# Shaping a Minibinder for a Bacterial Glutathione S-Transferase

The target is a bacterial glutathione S-transferase, from an enzyme family known for attaching glutathione to reactive compounds. The site spans helices and loops, mixing aromatic and methionine side chains with charged groups and exposed backbone.

Target sequence: MAIVLYHHPFSRAANTVWMLEEVGVEYELKFVDIMAGDQKKEEVTKLNPMGKLPLLVDGDTVVTESAAIGLYLADRYASGRLAPKLDDAARGTYFRWSLFAPSVIEPGSMAKAGNWEFRAGSAGWGNYDDMIATMESAISGRDFVLGKEFSMADVIFGGTIAYMLDFKMLEPRPSFTGYAKRVKARPAYAKSEARNKAVMDERGLKMPGA

Starting binder, 66 residues: DYLERLEDLEDGSSDDIMDLLFEIADAGELTSEIKKALYRIVVKKGEDDDPSSAKLFFVFIYIISF

Here is the predicted structure of the unmutated complex.
């Protein structure tokens, strides 16, 4: 039975397609029209009360949260290849950078973009300058966050950096642009981009400025 | 009305559009009609090589996706 991804190419589910291509499983895309608000309808909300994408169904298992989906897929379908084995100490760093993206980078970037008032000392995402410095430290002197070996953490963390660079949400320092180029060089990335573009073409959707 | 205010800002700054977008979202008024108007505005800014279009689109898809 194929994995089903509830998907829209303008949502974070676009990066989940890259996750699926990296693990190499068969999957179906189920289109959810987020412009019409279909993610807030019962078909989605009965599985995810947050009414958000991505939403992944693997048999009887339902996984939401983009990073959780990546970690699930890598452990289930690519253990030892895209995820360090359970007893490998590298799992500490692997989890660190996989969770940093949704827990710090995304809220910290939105707080900056929206000029939100908040107390950085009390907020889990801290201040913006510390976030940027920490992001750069994760990749300085190495090809990927775990060193020489690509992992699902690079799909999650690296996908966030690449996405932010594409949308001018991140200053294009050589460290970030070099890293984004390395993660985008994956054959699975190109396949995911083609798949997302095919959905856009089918639905008459265009990326602004593209 | 929000739609009228958004359309009045079409040629305005992306910061003003972004502020209105957050206001609409906070009010729970992000209707399909308003989403379509925002999408049209952002696509047009991209066609006119407005450097702010990518950032505005990022914020737009963030709000409608989450």
């Amino acid at each position: 039975m194929a994995i089903v991804l509830y998907h829209h190419p303008f949502s974070r589910a676009a990066n989940t397609v890259w996750m699926l291509e990296e693990v190499g499983v068969e999957y179906e895309l189920k289109f959810v029209d987020i412009m019409a608000g279909d993610q807030k309808k019962e078909e989605v909300t009965k599985l995810n009360p947050m009414g958000k994408l991505p939403l992944l169904v693997d048999g009887d298992t339902v996984v939401t949260e983009s990073a959780a989906i990546g970690l699930y897929l890598a452990d289930r379908y690519a253990s030892g290849r895209l995820a360090p084995k359970l007893d490998d100490a590298a799992r500490g760093t692997y989890f660190r950078w996989s969770l940093f993206a949704p827990s710090v980078i995304e809220p910290g970037s939105m707080a900056k973009a929206g000029n939100w008032e908040f107390r950085a000392g009390s907020a889990g995402w801290g201040n913006y300058d510390d976030m940027i410095a920490t992001m750069e430290s994760a990749i300085s002197g190495r090809d990927f966050v775990l060193g020489k070996e690509f992992s699902m953490a690079d799909v999650i963390f690296g996908g966030t950096i690449a996405y932010m660079l594409d949308f001018k949400m991140l200053e294009p320092r050589p460290s970030f642009t070099g890293y984004a180029k390395r993660v985008k060089a994956r054959p699975a990335y190109a396949k995911s981009e083609a798949r997302n573009k095919a959905v856009m073409d089918e639905r008459g959707l265009k990326m602004p400025g593209a | 009305d929000y739609l009228e205010r958004l359309e009045d800002l079409e040629d305005g700054s992306s910061d003003d559009i972004m502020d209105l977008l957050f206001e609409i979202a906070d009010a729970g008024e992000l209707t399909s009609e308003i989403k379509k108007a925002l999408y049209r505005i952002v696509v047009k800014k991209g066609e006119d090589d407005d450097p702010s279009s990518a950032k505005l689109f990022f914020v737009f898809i963030y709000i409608i996706s989450f």

All structures and outcomes here are computed rather than measured, so real binding may differ. Each variant is made from, and compared with, the incumbent, the best design so far. Residues are the binder's unless assigned to the target.

## Helices 2 and 3

Can p.Met18Ala, p.Ser32Asp and p.Tyr39Leu together be regarded as beneficial?

Prediction: No, they are highly detrimental. Originally, Met18 grazes target Ala113, Ser32 hydrogen-bonds to the backbone of target Met35, and Tyr39 lies against target Phe10 and Met35 while bonding to the backbone of target Lys206. The variant cannot be placed reliably, leaving its contacts unknown.

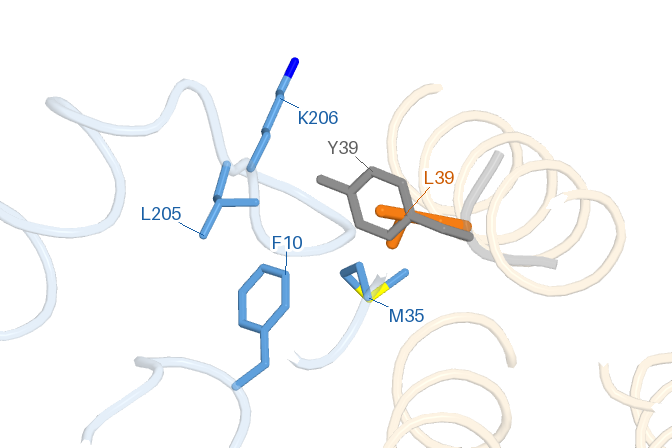
The p.Tyr39Leu site, with the old side chain gray, the new one orange, and target Phe10, Met35 and Lys206 blue. Only one of the repeated predictions is pictured each time, with dashes for its possible hydrogen bonds; the text follows the consensus of the predictions, so the two can differ.

## Helix 4 and its surroundings

What is the net effect of p.Lys55Leu with p.Leu56Ile?

Prediction: A large loss in binding. Lys55 rests on target Met169 and shares a backbone hydrogen bond with target Phe167, while Leu56 has no lasting contact. No dependable complex emerges for the variant, so the cause stays open.

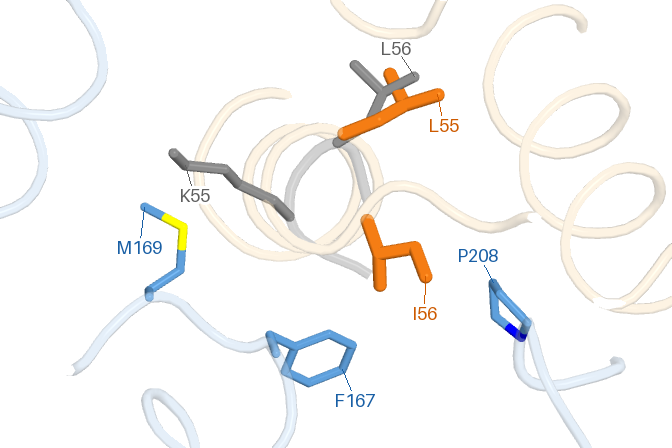
Replacements p.Lys55Leu and p.Leu56Ile, with target Phe167 and Met169.

Is p.Tyr62Arg affinity-enhancing, affinity-reducing or neutral?

Prediction: Neutral, so the starting design stays. Arginine keeps tyrosine's contact with target Met110, reaches target Tyr163 and Arg12, and forms a salt bridge with target Glu106. Repulsion from target Arg12 and contacts lost elsewhere may offset those gains.

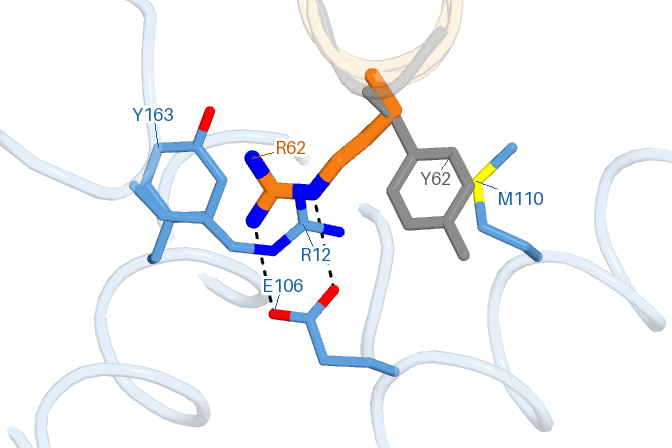
Replacement p.Tyr62Arg, with target Arg12, Glu106, Met110 and Tyr163.

Does the variant with p.Phe60Gly, p.Ile61Leu and p.Phe66Leu outperform the incumbent?

Prediction: No, it underperforms. In the incumbent, Phe60 meets target Met35, Ile61 meets target Phe10 and Tyr163, and Phe66 meets target Lys52. The variant's placement is uncertain. Glycine removes a ring and may loosen the helix, but no replacement can be singled out.

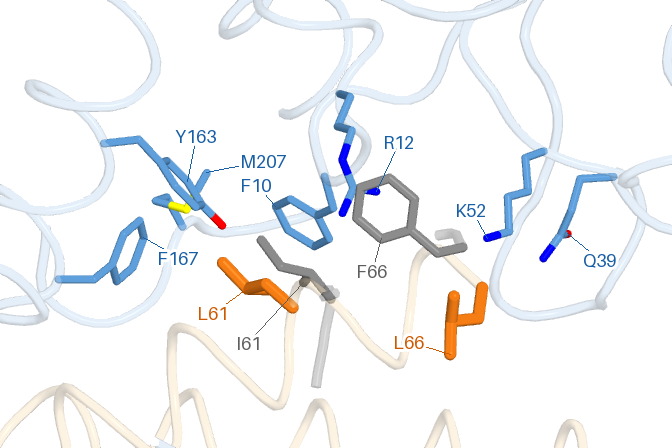
Replacements p.Phe66Leu and p.Ile61Leu, with target Phe10, Lys52 and Tyr163.

Does p.Ile61Leu alone raise, lower or preserve binding?

Prediction: It raises binding and is carried forward. Leucine retains target Phe10 and Tyr163 and also reaches target Phe167, Met207 and Pro208. Branching farther from the backbone, it probably fits this hydrophobic patch better than isoleucine. The previous loss therefore seems to involve its companion replacements.

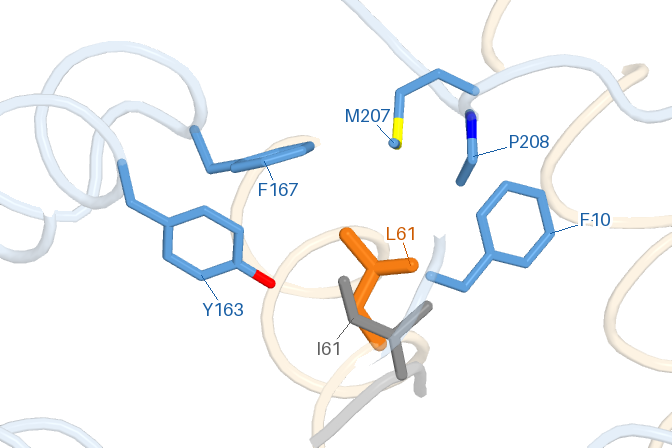
Replacement p.Ile61Leu, with target Phe10, Tyr163, Phe167, Met207 and Pro208.

Is it beneficial to pair p.Phe58Tyr with p.Tyr62Arg?

Prediction: Yes, and both join the incumbent. The ring at 58 stays against target Ser109, Tyr163, Phe167 and Met169 but leaves target Met110, while Arg62 again pairs with target Glu106. Arginine alone is neutral in the starting design, so the gain may reflect the new hydroxyl, the combination, or the presence of Leu61.

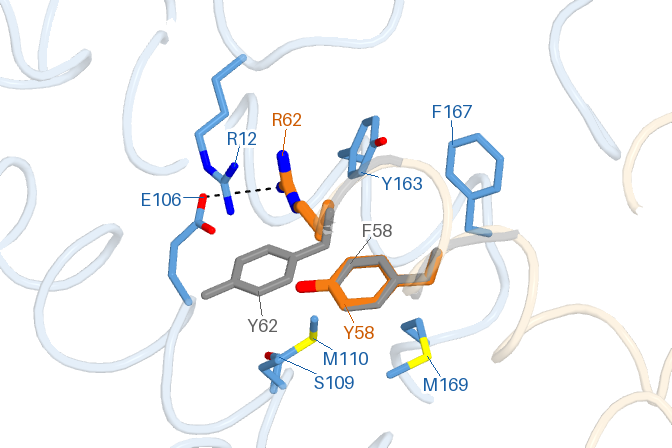
Replacements p.Phe58Tyr and p.Tyr62Arg, with target Glu106, Ser109, Met110 and Tyr163.

What is the net effect of p.Val42Ala with p.Leu61Val?

Prediction: A loss in binding. Ala42 still touches target Pro208, but Val61 keeps only target Phe10 from leucine's patch. Valine is shorter, less suited to helices and offers no polar bond in exchange, which may explain the loss, though Ala42 could contribute.

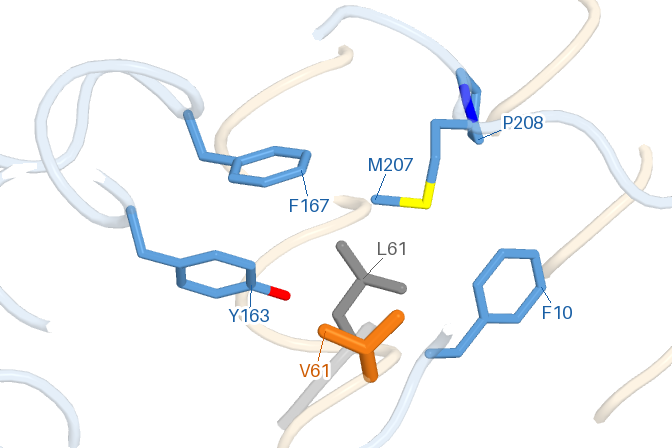
Replacement p.Leu61Val, with target Phe10, Tyr163 and Phe167.

## Around the target's C-terminal loop

How should p.Glu47Asp be classed: affinity-enhancing, affinity-reducing or neutral?

Prediction: Neutral, and Glu47 stays. The shorter aspartate loses the salt bridge to target Lys206. That bridge apparently contributes little, as is common where water competes for charged groups.

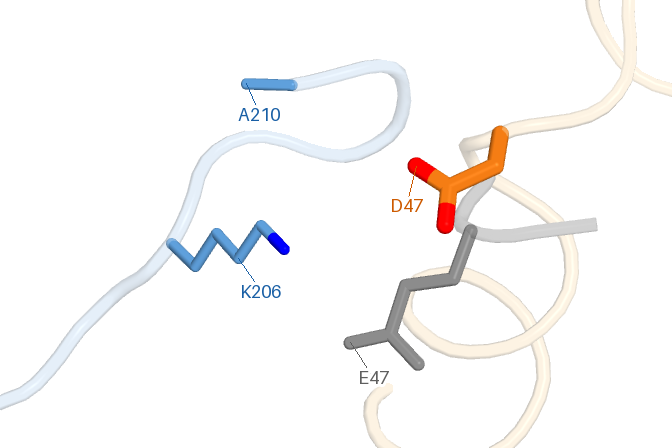
Replacement p.Glu47Asp, with target Lys206 and Ala210.

Does combining p.Phe57Leu, p.Leu61Phe and p.Ile63Lys beat the incumbent?

Prediction: No, it falls far short. Position 57 loses target Gly209, position 61 loses target Tyr163, and position 63 makes no stable contact either way. Helix 3 also gives up contacts with target Lys206 and Pro208. Relocating an aromatic ring may disturb the fit, but the effects cannot be separated.

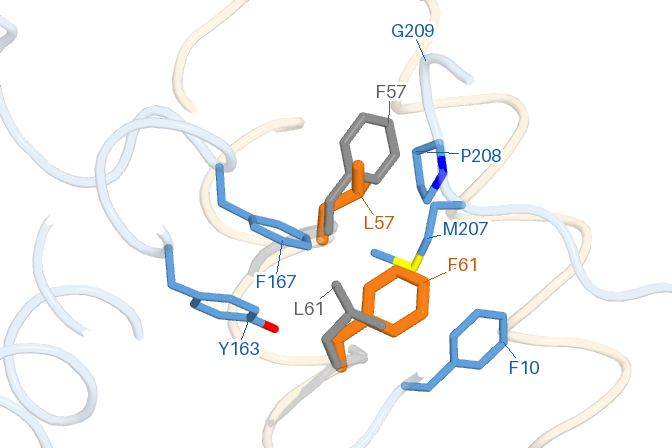
Replacements p.Leu61Phe and p.Phe57Leu, with target Tyr163, Pro208 and Gly209.

## Against the target's helices

Do p.Phe22Met, p.Lys36Met and p.Ala54Thr together raise, lower or preserve binding?

Prediction: They lower it. Phe22 nestles against target Met110, Gly114 and Trp116, which methionine only brushes. Met36 gains packing against target Met35, and Thr54 bonds to the backbone of target Phe167. Losing the flat ring may outweigh these additions.

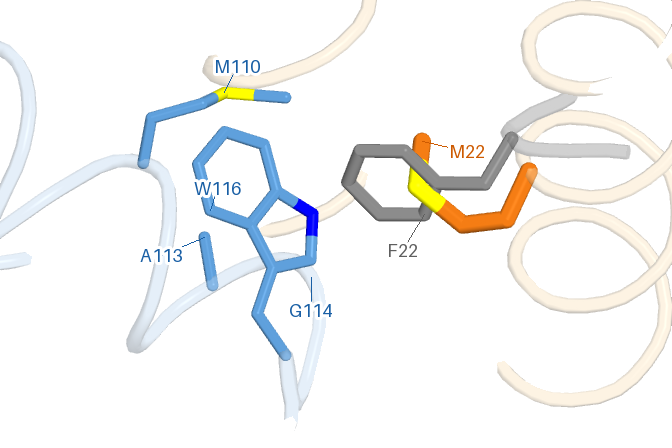
Replacement p.Phe22Met, with target Met110, Gly114 and Trp116.

Can p.Ala54Val with p.Tyr58Phe be considered beneficial?

Prediction: No, the pair is detrimental. Position 54 shifts from target Lys168 to target Phe167, and position 58, without its hydroxyl, loses target Ser109. This is consistent with a preference for tyrosine, although valine's poorer fit in helices could also matter.

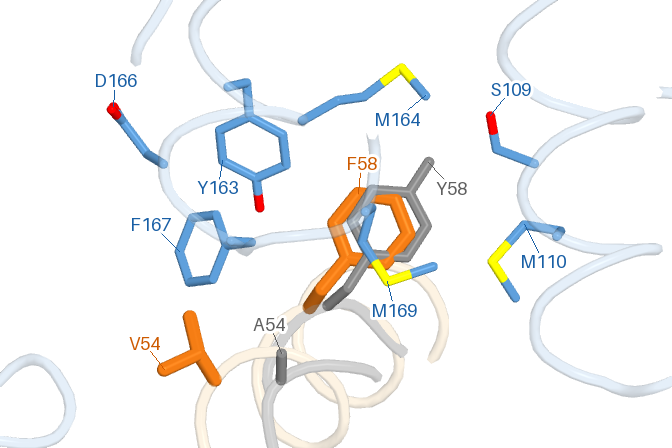
Replacements p.Tyr58Phe and p.Ala54Val, with target Ser109, Tyr163 and Phe167.

## The binder's tail and helical face

What is the net effect of p.Val43Leu, p.Ser65Asn and p.Phe66Gln?

Prediction: A gain in binding, and all three are kept. Leu43, like valine, touches target Lys206. Asn65 adds packing against target Lys52 and Leu53 and a hydrogen bond to the latter's backbone. Gln66 trades packing on target Lys52 for a hydrogen bond, while its backbone bonds to target Lys40. Amides plausibly suit this polar region, though Leu43 may share the credit.

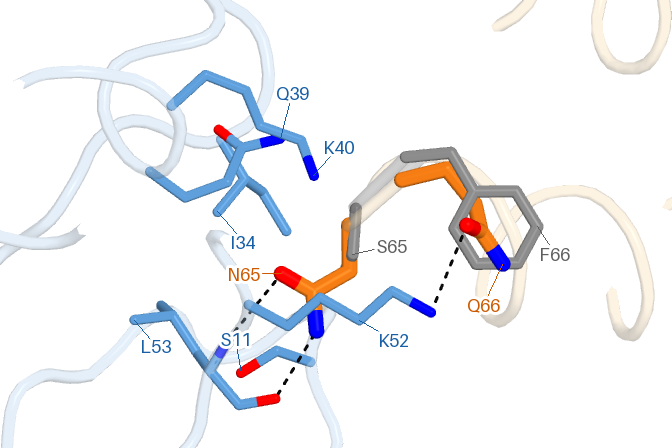
Replacements p.Ser65Asn and p.Phe66Gln, with target Lys40, Lys52 and Leu53.

Is the combination of p.Met18Trp, p.Phe57Leu and p.Val59Phe affinity-enhancing, affinity-reducing or neutral?

Prediction: Strongly affinity-reducing. Trp18 settles against target Ala113, position 59 keeps target Met110, and position 57 again loses target Gly209. These modest shifts hardly explain so large a drop. Both variants carrying Leu57 fare very poorly, which implicates it without isolating it.

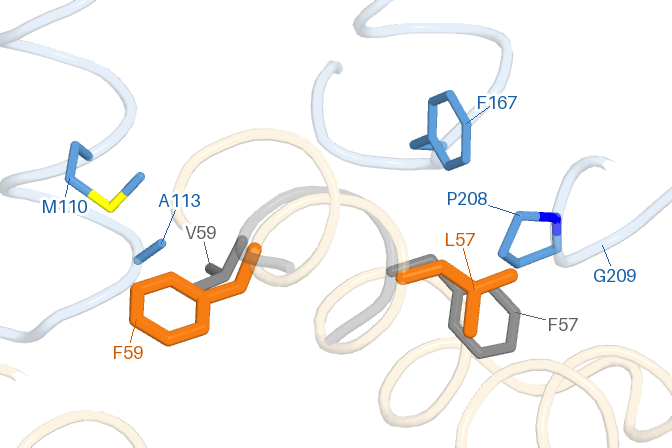
Replacements p.Phe57Leu and p.Val59Phe, with target Met110, Phe167 and Gly209.

Does the p.Tyr39Phe variant outperform the incumbent?

Prediction: No, it underperforms by a wide margin. The ring still lies against target Phe10 and Met35, but the hydrogen bond to the backbone of target Lys206 disappears, along with packing on target Leu205. Only a hydroxyl is removed, which suggests that it anchors this target loop.

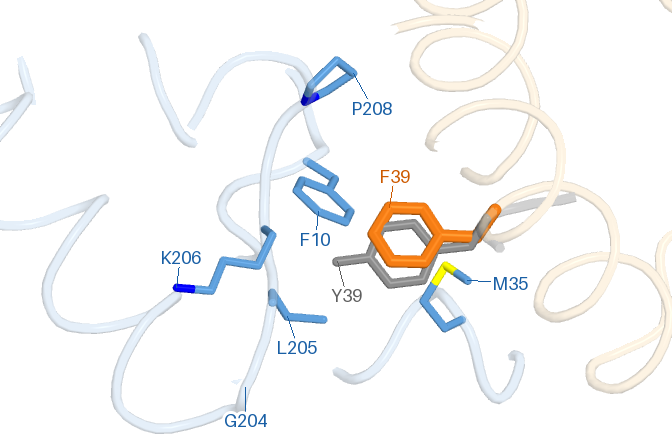
Replacement p.Tyr39Phe, with target Phe10, Met35, Leu205 and Lys206.

## Across the binder's helices

Do p.Glu7Lys, p.Met18Leu and p.Ala54Lys together raise, lower or preserve binding?

Prediction: They preserve it, and the incumbent stands. Position 7 still lacks a lasting contact, position 18 still skims target Ala113, and position 54 still meets target Phe167 and Lys168. These positions seem to tolerate the replacements.

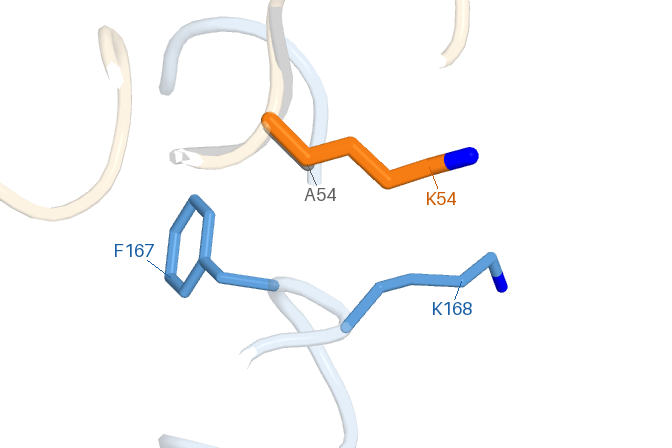
Replacement p.Ala54Lys, with target Phe167 and Lys168.

Can p.Leu6Val, p.Gly46His and p.Leu61Ser together be regarded as beneficial?

Prediction: Yes, and all three are adopted. Position 6 has no steady partner before or after. Where glycine only grazes target Gly209, His46 rests on target Pro208 and Gly209 and bonds to the latter's backbone. Ser61 exchanges leucine's broad packing for a hydrogen bond to target Tyr163. That bond may compensate, or His46 may cover a cost at 61.

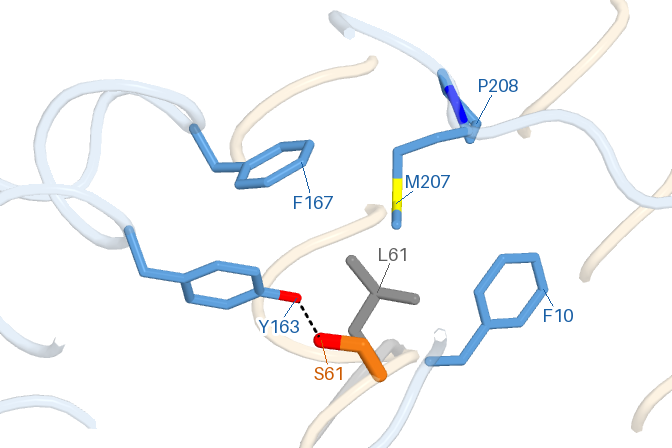
Replacement p.Leu61Ser, with target Phe10, Tyr163 and Phe167.

## The whole interface

This last variant is the overall best, predicted to bind far better than the start. It carries p.Leu6Val, p.Val43Leu, p.Gly46His, p.Phe58Tyr, p.Ile61Ser, p.Tyr62Arg, p.Ser65Asn and p.Phe66Gln.

Final sequence: DYLERVEDLEDGSSDDIMDLLFEIADAGELTSEIKKALYRIVLKKHEDDDPSSAKLFYVFSRIINQ

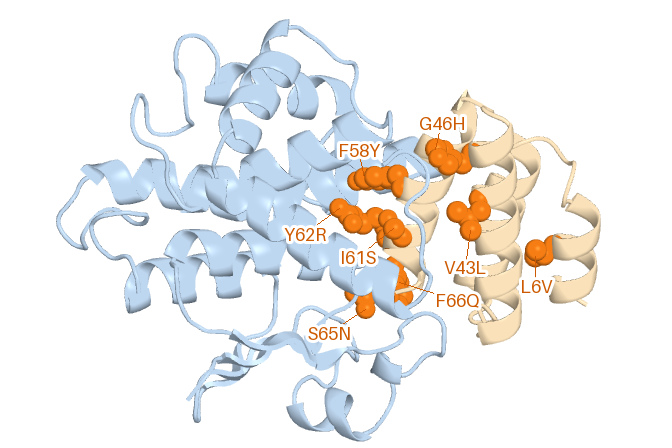
The final complex, with the target pale blue, the binder pale orange, and side chains that differ from the start as orange spheres.

So what does this target want? The predictions favor aromatic rings on its hydrophobic surfaces: Phe22 by target Met110 and Trp116, Phe57 by target Phe167 and Pro208, and Tyr58 by target Tyr163. The clearest case is Tyr39, whose hydroxyl reaches the backbone of target Lys206.

Around those rings, they favor polar partners, each adopted only in combination: His46 for the target's C-terminal loop, Arg62 for target Glu106, and Asn65 and Gln66 near target Lys52. At 61, leucine is favored over isoleucine, and hydrogen-bonding serine succeeds alongside His46.

Above all, the predictions argue against removing the Tyr39 hydroxyl. Less certainly, since these changes come in groups, they disfavor losing the rings at 22, 57 or 60, placing valine or phenylalanine at 61, and pairing Leu55 with Ile56.